Target, a WD40 repeat domain-containing protein from Pseudomonadota (possibly one domain of it): AQPTAALFDRTSAVFTLGDGSIRFEGGERTDAHDGAILCAAVHPSGDGVVTGGDDGRLVWSRRGAEPAVLAEAKAQWIDAVDAAPASGLIAFSWGRTLSVIDTADTG

Starting design, a 79-residue minibinder: QNENTLYIFFPDRFWRRVEASPPGSSPMRRLGVRPVRISRASMLRVARLMDRKLATSDPAEKRRLLRQMLDIIEAALAQ

In silico complex, binder last:
Amino acid sequence: AQPTAALFDRTSAVFTLGDGSIRFEGGERTDAHDGAILCAAVHPSGDGVVTGGDDGRLVWSRRGAEPAVLAEAKAQWIDAVDAAPASGLIAFSWGRTLSVIDTADTG
Amino acid sequence: QNENTLYIFFPDRFWRRVEASPPGSSPMRRLGVRPVRISRASMLRVARLMDRKLATSDPAEKRRLLRQMLDIIEAALAQ
């Protein structure tokens, strides 16, 4: 079964819900995915969470901000995500593909 | 200004789609794909971990395996 999770970012608890939405402690709710959330991790900055869904999207959700789609793997399930705060990296996977985002690279 | 760089690992065993995708095509291009240099030995380690990830249905195990892959990539990028 795919988890529905509770995580703690630097501010408070964040809950992933079975309908693809995110609820922040205090009641704020945002529709991060059009589909089920399959995986979640705290964003490397400590602000909010990054989730992967069966809608093929990798989404960053923060209090008071619109969800940001960080990546999309068309017609795929993003089945794992994790982050390395020290380096600012987010790793995620679909099928046999590993992808990495470097959130600290400001170009 | 959220500036993100996507690195795509090119495992020999799995998918060469990233290597074969022309610039400006498909969602992989939308992710800002850039080449990542990684040793053959490290690439094989990642490929073995990916095989194990695909063999399990346990989300916690998938996450543990992904973390190991991330550690390898992180180390390669630090060099």
């Amino acid at each position: 079964a795919q988890p529905t999770a509770a995580l703690f970012d630097r501010t408070s608890a964040v809950f992933t819900l079975g309908d693809g939405s995110i609820r922040f402690e205090g009641g704020e709710r945002t529709d991060a995915h059009d589909g089920a959330i399959l995986c979640a991790a705290v964003h490397p900055s400590g602000d909010g969470v990054v989730t992967g869904g069966d809608d093929g999207r990798l989404v960053w959700s923060r209090r008071g901000a619109e969800p940001a789609v960080l990546a999309e793997a068309k017609a795929q399930w993003i089945d794992a995500v994790d982050a390395a705060p020290a380096s600012g990296l987010i790793a995620f996977s679909w099928g046999r593909t590993l992808s990495v985002i470097d959130t600290a690279d400001t170009g | 200004q959220n500036e993100n760089t996507l690195y795509i690992f090119f495992p020999d065993r799995f998918w060469r789609r990233v290597e074969a995708s022309p610039p400006g095509s498909s969602p992989m291009r939308r992710l800002g794909v850039r080449p990542v240099r990684i040793s053959r030995a490290s690439m094989l380690r990642v490929a073995r971990l990916m095989d194990r990830k695909l063999a399990t249905s346990d989300p916690a195990e998938k996450r543990r395996l992904l973390r190991q892959m991330l550690d390898i990539i992180e180390a390669a990028l630090a060099q």

The site is a largely hydrophobic stretch of the target's strands, including Ala80 to Ala84, Leu89, Ala91, Leu98 and Val100, with charges at Asp79, Asp82 and Arg96. The starting binder covers it mainly with its second and third helices. All structures here are models of the target and binder together, and every binding outcome is a prediction drawn from them.

## Design 1: Leu54Lys

With Leu54Lys, computed binding goes down sharply. Leu54, in the binder's second helix, rests against the target's Gly95 and Arg96. The variant cannot be placed reliably, but repulsion between lysine and Arg96 is a plausible cause. The starting design remains the current lead.

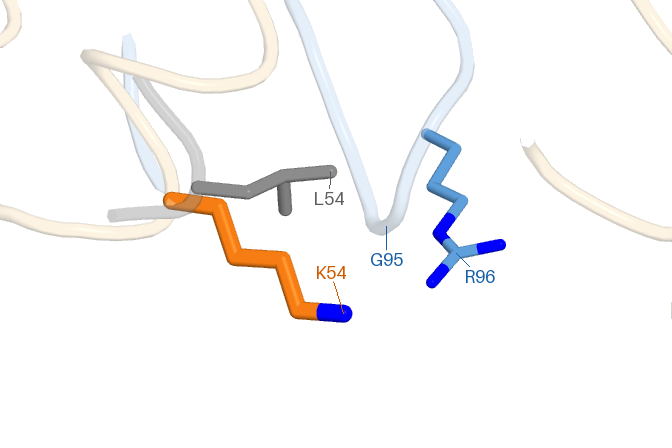
Leu54Lys beside Gly95 and Arg96, with the old side chain gray, the new one orange and target residues blue. These views use one predicted model apiece and draw its polar contacts as dashes; the text goes by what most predictions agree on, which may be fewer bonds.

## Design 2: Lys53Leu and Arg67Glu

Lys53Leu with Arg67Glu comes out far behind in the prediction and is dropped. Binder Lys53 forms a salt bridge with target Asp79 and hydrogen bonds to Ser93 and the Gly95 backbone, while binder Arg67 pairs with Asp82. No dependable pose emerges. Leucine cannot make those bonds and glutamate would repel Asp82, so either mutation could be responsible.

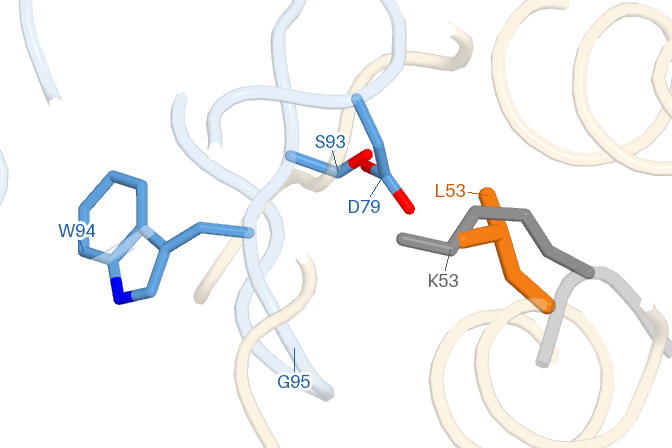
Lys53Leu laid onto the earlier pose, near target Asp79, Ser93, Trp94 and Gly95.

## Design 3: Leu6Met, Val46Ile and Leu54Asn

Computed binding goes up with Leu6Met, Val46Ile and Leu54Asn, making this the current lead. Position 6 loses its contact with target Val100, and position 46 still only grazes Leu98. Asn54 trades leucine's packing for a hydrogen bond to the Gly95 backbone, and binder Met50 gains contact with Ser93. A neutral amide may suit this loop, though no single mutation can be credited.

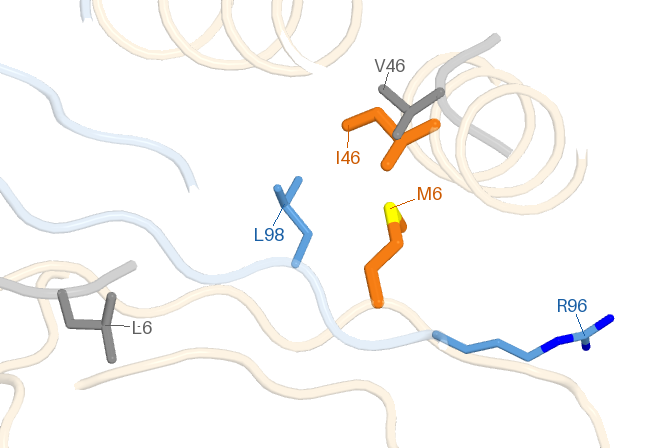
Leu6Met and Val46Ile near target Arg96 and Leu98, with the old binder laid onto the new pose.

## Design 4: Phe9Asn

Phe9Asn comes out ahead in the prediction and is carried forward. Phe9, in the binder's first strand, only brushes target Val100, whereas asparagine hydrogen-bonds to Ser99. The pose shifts: binder Thr5 and Tyr7 meet Ile101, and Met6 makes a backbone hydrogen bond with Asp102. The smaller side chain probably lets the two proteins' strands lie closer together.

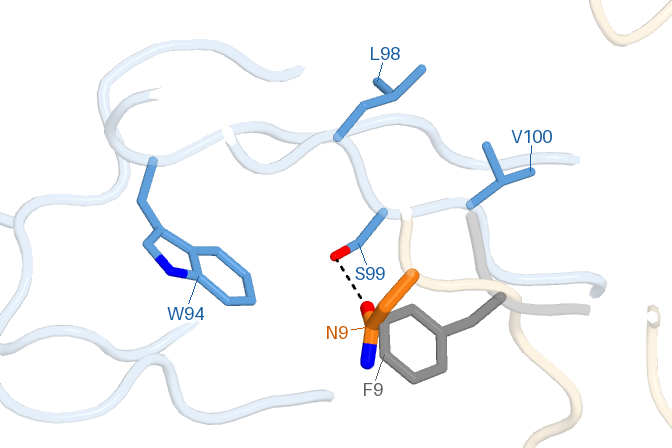
Phe9Asn beside target Trp94, Leu98, Ser99 and Val100.

## Design 5: Asp58Ser

Asp58Ser leaves computed binding about level and is not kept. Neither residue at this binder loop position makes lasting contact with the target. Binder Thr5 loses touch with Ile101 at no evident cost.

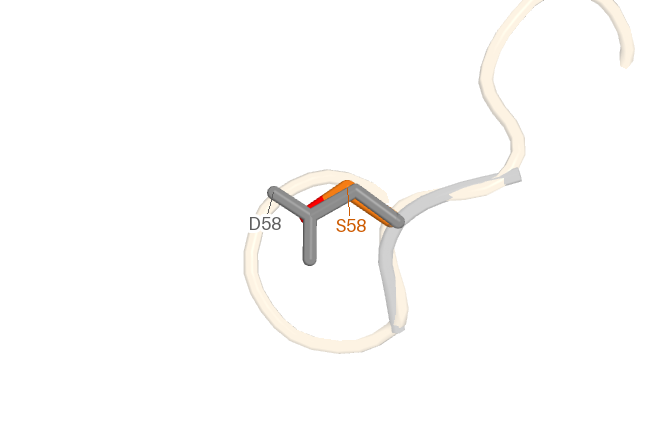
Asp58Ser, with no target residue close enough to be drawn.

## Design 6: Asn2Arg

With Asn2Arg the prediction hardly moves, and the current lead stands. Asn2, in the binder's opening loop, lies against target Leu70, while arginine finds no regular partner. Binder Arg63 also leaves Ala41, suggesting that both contacts are dispensable.

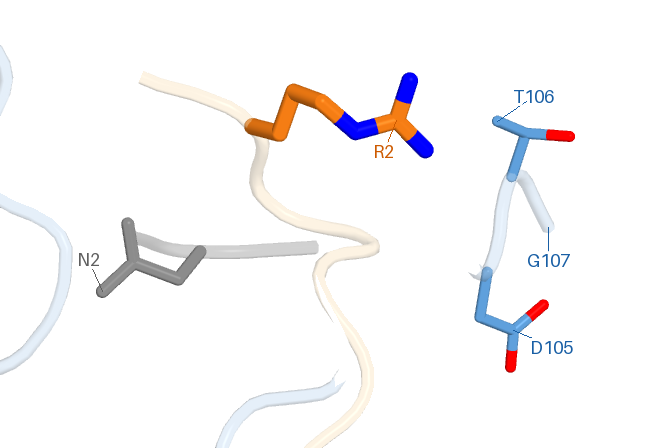
Asn2Arg near target Asp105, Thr106 and Gly107, with the old binder laid onto the new pose.

## Design 7: Ile8Thr

Ile8Thr ties with the current lead in the prediction and is set aside. Both residues make the same backbone hydrogen bond with target Val100, which needs no particular side chain. Elsewhere, binder Asn9, Leu31 and Arg34 gain contacts while Ile73 loses Val100.

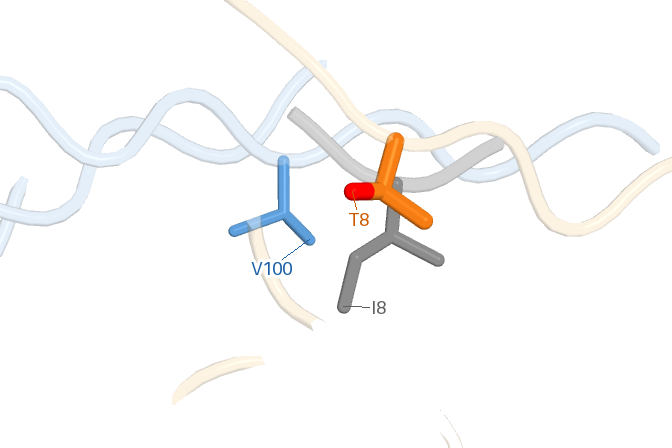
Ile8Thr beside target Val100.

## Design 8: Asn9Lys and Leu66Glu

Computed binding goes down steeply for Asn9Lys with Leu66Glu, and both are discarded. Asn9 bonds to target Ser99, and Leu66, in the third helix, nestles among target Ala80, Val81, Asp82, Ala91 and Phe92. The variant's placement is uncertain. Burying a negative charge beside Asp82 is likely costly, but Lys9 may contribute too.

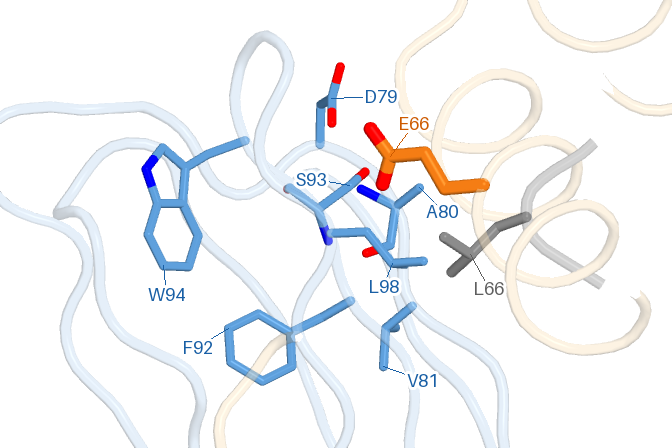
Leu66Glu laid onto the earlier pose, near target Asp79 to Val81, Phe92 to Trp94 and Leu98.

## Design 9: Met6Glu, Phe10Tyr and Asp12Asn

Together, Met6Glu, Phe10Tyr and Asp12Asn come out behind in the prediction and are not kept. Position 6 gives up the target's Asp102 and Asp105 and merely skims Thr97. Position 10 loses its backbone bond and packing with Leu98, and neutral Asn12 loses the salt bridge to Arg96. The pose shifts and the Ser99 and Ile101 contacts go too. The strand pairing appears to loosen, though the mutations' effects cannot be separated.

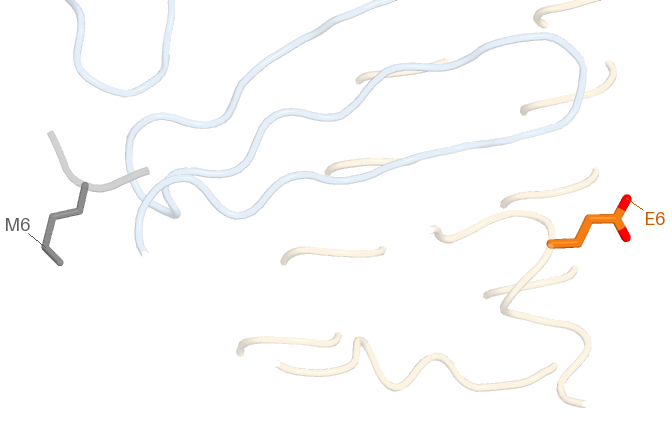
Met6Glu, with the old binder laid onto the new pose and no target residue near enough to draw.

## Design 10: Phe10Glu, Leu31Ala and Leu66Glu

For Phe10Glu, Leu31Ala and Leu66Glu, computed binding goes far down, so the current lead holds. Binder Leu31 has no persistent target contact, but Phe10 covers Leu98 and Leu66 sits on the patch around Ala91. The model settles on no trustworthy arrangement, plausibly because two charges now face hydrophobic surface. Glu66 is shared with design 8, making it a suspect, although it is never tested alone.

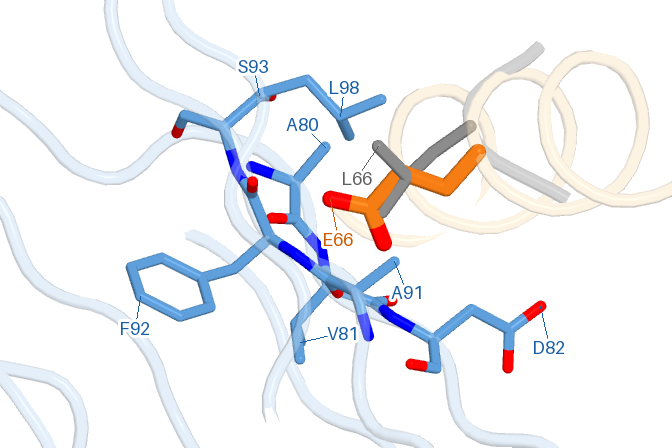
Leu66Glu laid onto the earlier pose, near target Ala80 to Asp82, Ala91 to Ser93 and Leu98.

## Design 11: Asn54Arg

Asn54Arg falls behind in the prediction and is dropped. The hydrogen bond to the target's Gly95 backbone disappears, and the arginine presses against Arg96. Binder Trp15 and Glu19 lose their hold on Arg96, despite new contacts elsewhere. Together with design 1, this suggests that positive charge is unwelcome here.

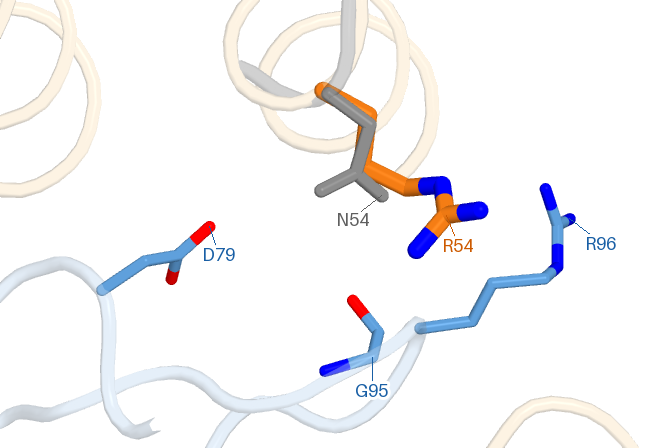
Asn54Arg beside target Asp79, Gly95 and Arg96.

## Design 12: Tyr7Glu

Tyr7Glu sends computed binding up and becomes the current lead. Tyrosine leans on target Ile101, while glutamate only brushes Trp94 and Thr97 to Ser99. The strand pairing slides, with binder Asn4 and Met6 replacing Met6 and Ile8 as backbone partners of Asp102 and Val100, and Asn9 releases Ser99. These contacts do not clearly explain the gain.

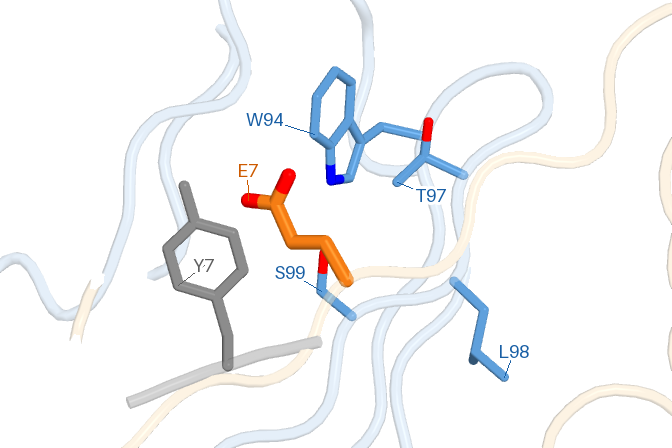
Tyr7Glu near target Trp94 and Thr97 to Ser99, with the old binder laid onto the new pose.

## Design 13: Thr5Ile and Arg29Phe

Thr5Ile with Arg29Phe makes little difference to computed binding, and neither is kept. Isoleucine sits more fully on target Ile101 than threonine does, and binder Glu7 gains Thr97. Position 29, in the second strand, stays out of the interface. The extra packing brings no evident benefit in this combination.

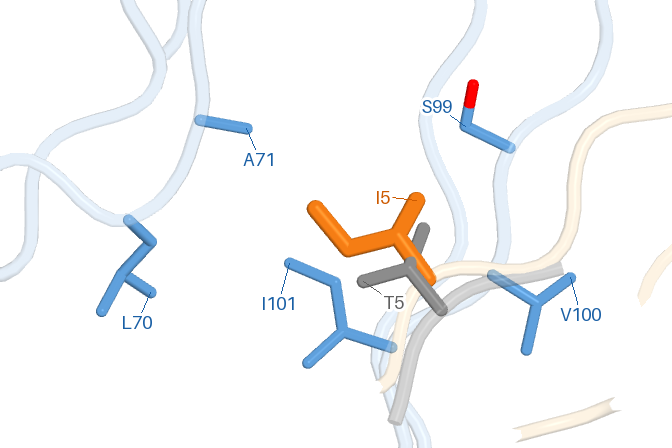
Thr5Ile near target Leu70, Ala71, Ser99, Val100 and Ile101.

## Design 14: Pro11Ser

Pro11Ser comes out roughly even in the prediction, leaving the current lead in place. This loop proline has only a glancing contact with target Arg96, and serine has none that lasts. Binder Phe10 gains Arg96 while Ile73 loses Val100, changes that may offset each other.

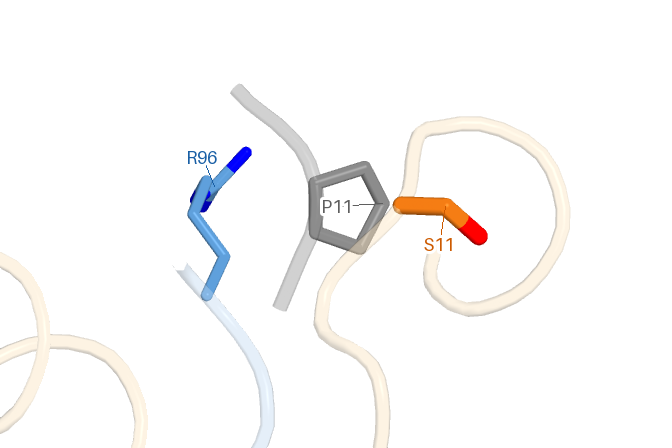
Pro11Ser beside target Arg96.

## Design 15: Met43Leu and Ile73Val

Met43Leu with Ile73Val moves ahead in the prediction and becomes the current lead. Position 43, in the second helix, stays off the target, and the smaller Val73 keeps isoleucine's contact with target Val100. The earlier strand pairing returns, joining binder Met6 to Asp102 and Ile8 to Val100, and Glu7 meets Ile101. Subtle repacking may be responsible, but it could stem from either mutation.

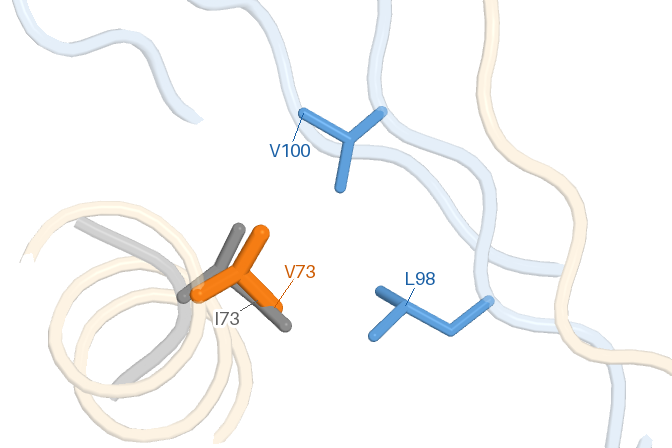
Ile73Val beside target Leu98 and Val100.

## Design 16: Met50Phe

With Met50Phe, computed binding goes down, and the mutation is dropped. Met50, in the second helix, fits against target Ser93, Arg96 and Leu98. Phenylalanine keeps these and adds Thr97, but the strand slides back to the pairing of design 12 and binder Glu7 leaves Ile101. The rigid ring may fit less well than flexible methionine.

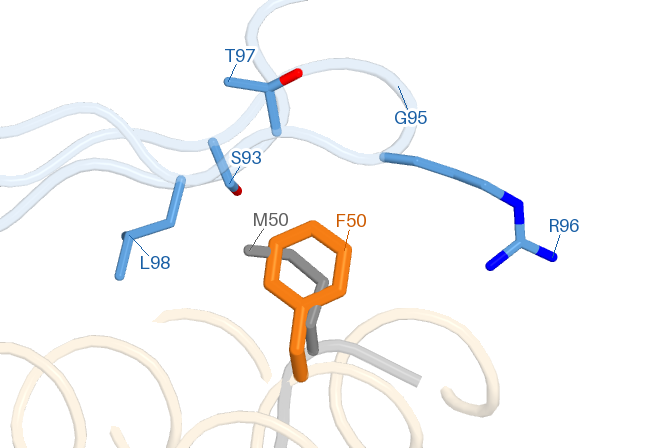
Met50Phe among target Ser93 and Gly95 to Leu98.

## The final design

Design 15 is the best overall and comes out far ahead of the start in the prediction. It carries Leu6Met, Tyr7Glu, Phe9Asn, Met43Leu, Val46Ile, Leu54Asn and Ile73Val.

Final sequence: QNENTMEINFPDRFWRRVEASPPGSSPMRRLGVRPVRISRASLLRIARLMDRKNATSDPAEKRRLLRQMLDIVEAALAQ

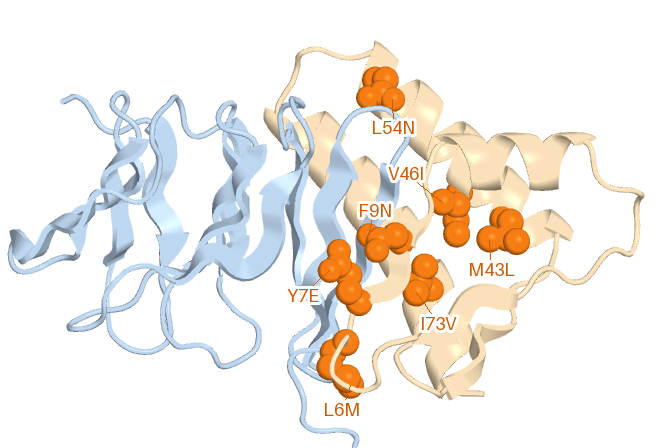
The final complex, with the target pale blue, the binder pale orange and side chains that differ from the start as orange spheres.

## What this target wants

The predictions favor hydrophobic binder side chains over the target's strands: Leu66 and Leu70 around Ala91, Leu77 on Leu89, Val73 on Val100, and Phe10, Met50 and Met69 on Leu98. Charges flank this core. Binder Lys53 and Lys62 pair with Asp79, Arg63 and Arg67 with Asp82, and Asp12, Glu19 and Asp51 with Arg96. Many of these roles rest on modeled contacts rather than individual mutations.

They also favor a binder strand whose positions 6, 8 and 10 make backbone bonds to target Asp102, Val100 and Leu98. Glutamate is preferred to tyrosine at 7, and asparagine to phenylalanine at 9. Position 54 suits a neutral residue such as asparagine, which can bond to the Gly95 backbone.

The predictions argue against positive charge at binder position 54 and phenylalanine at 50. With less certainty, since these mutations come in combinations, they also disfavor glutamate at 10 or 66 and the loss of the positive charges at 53 and 67.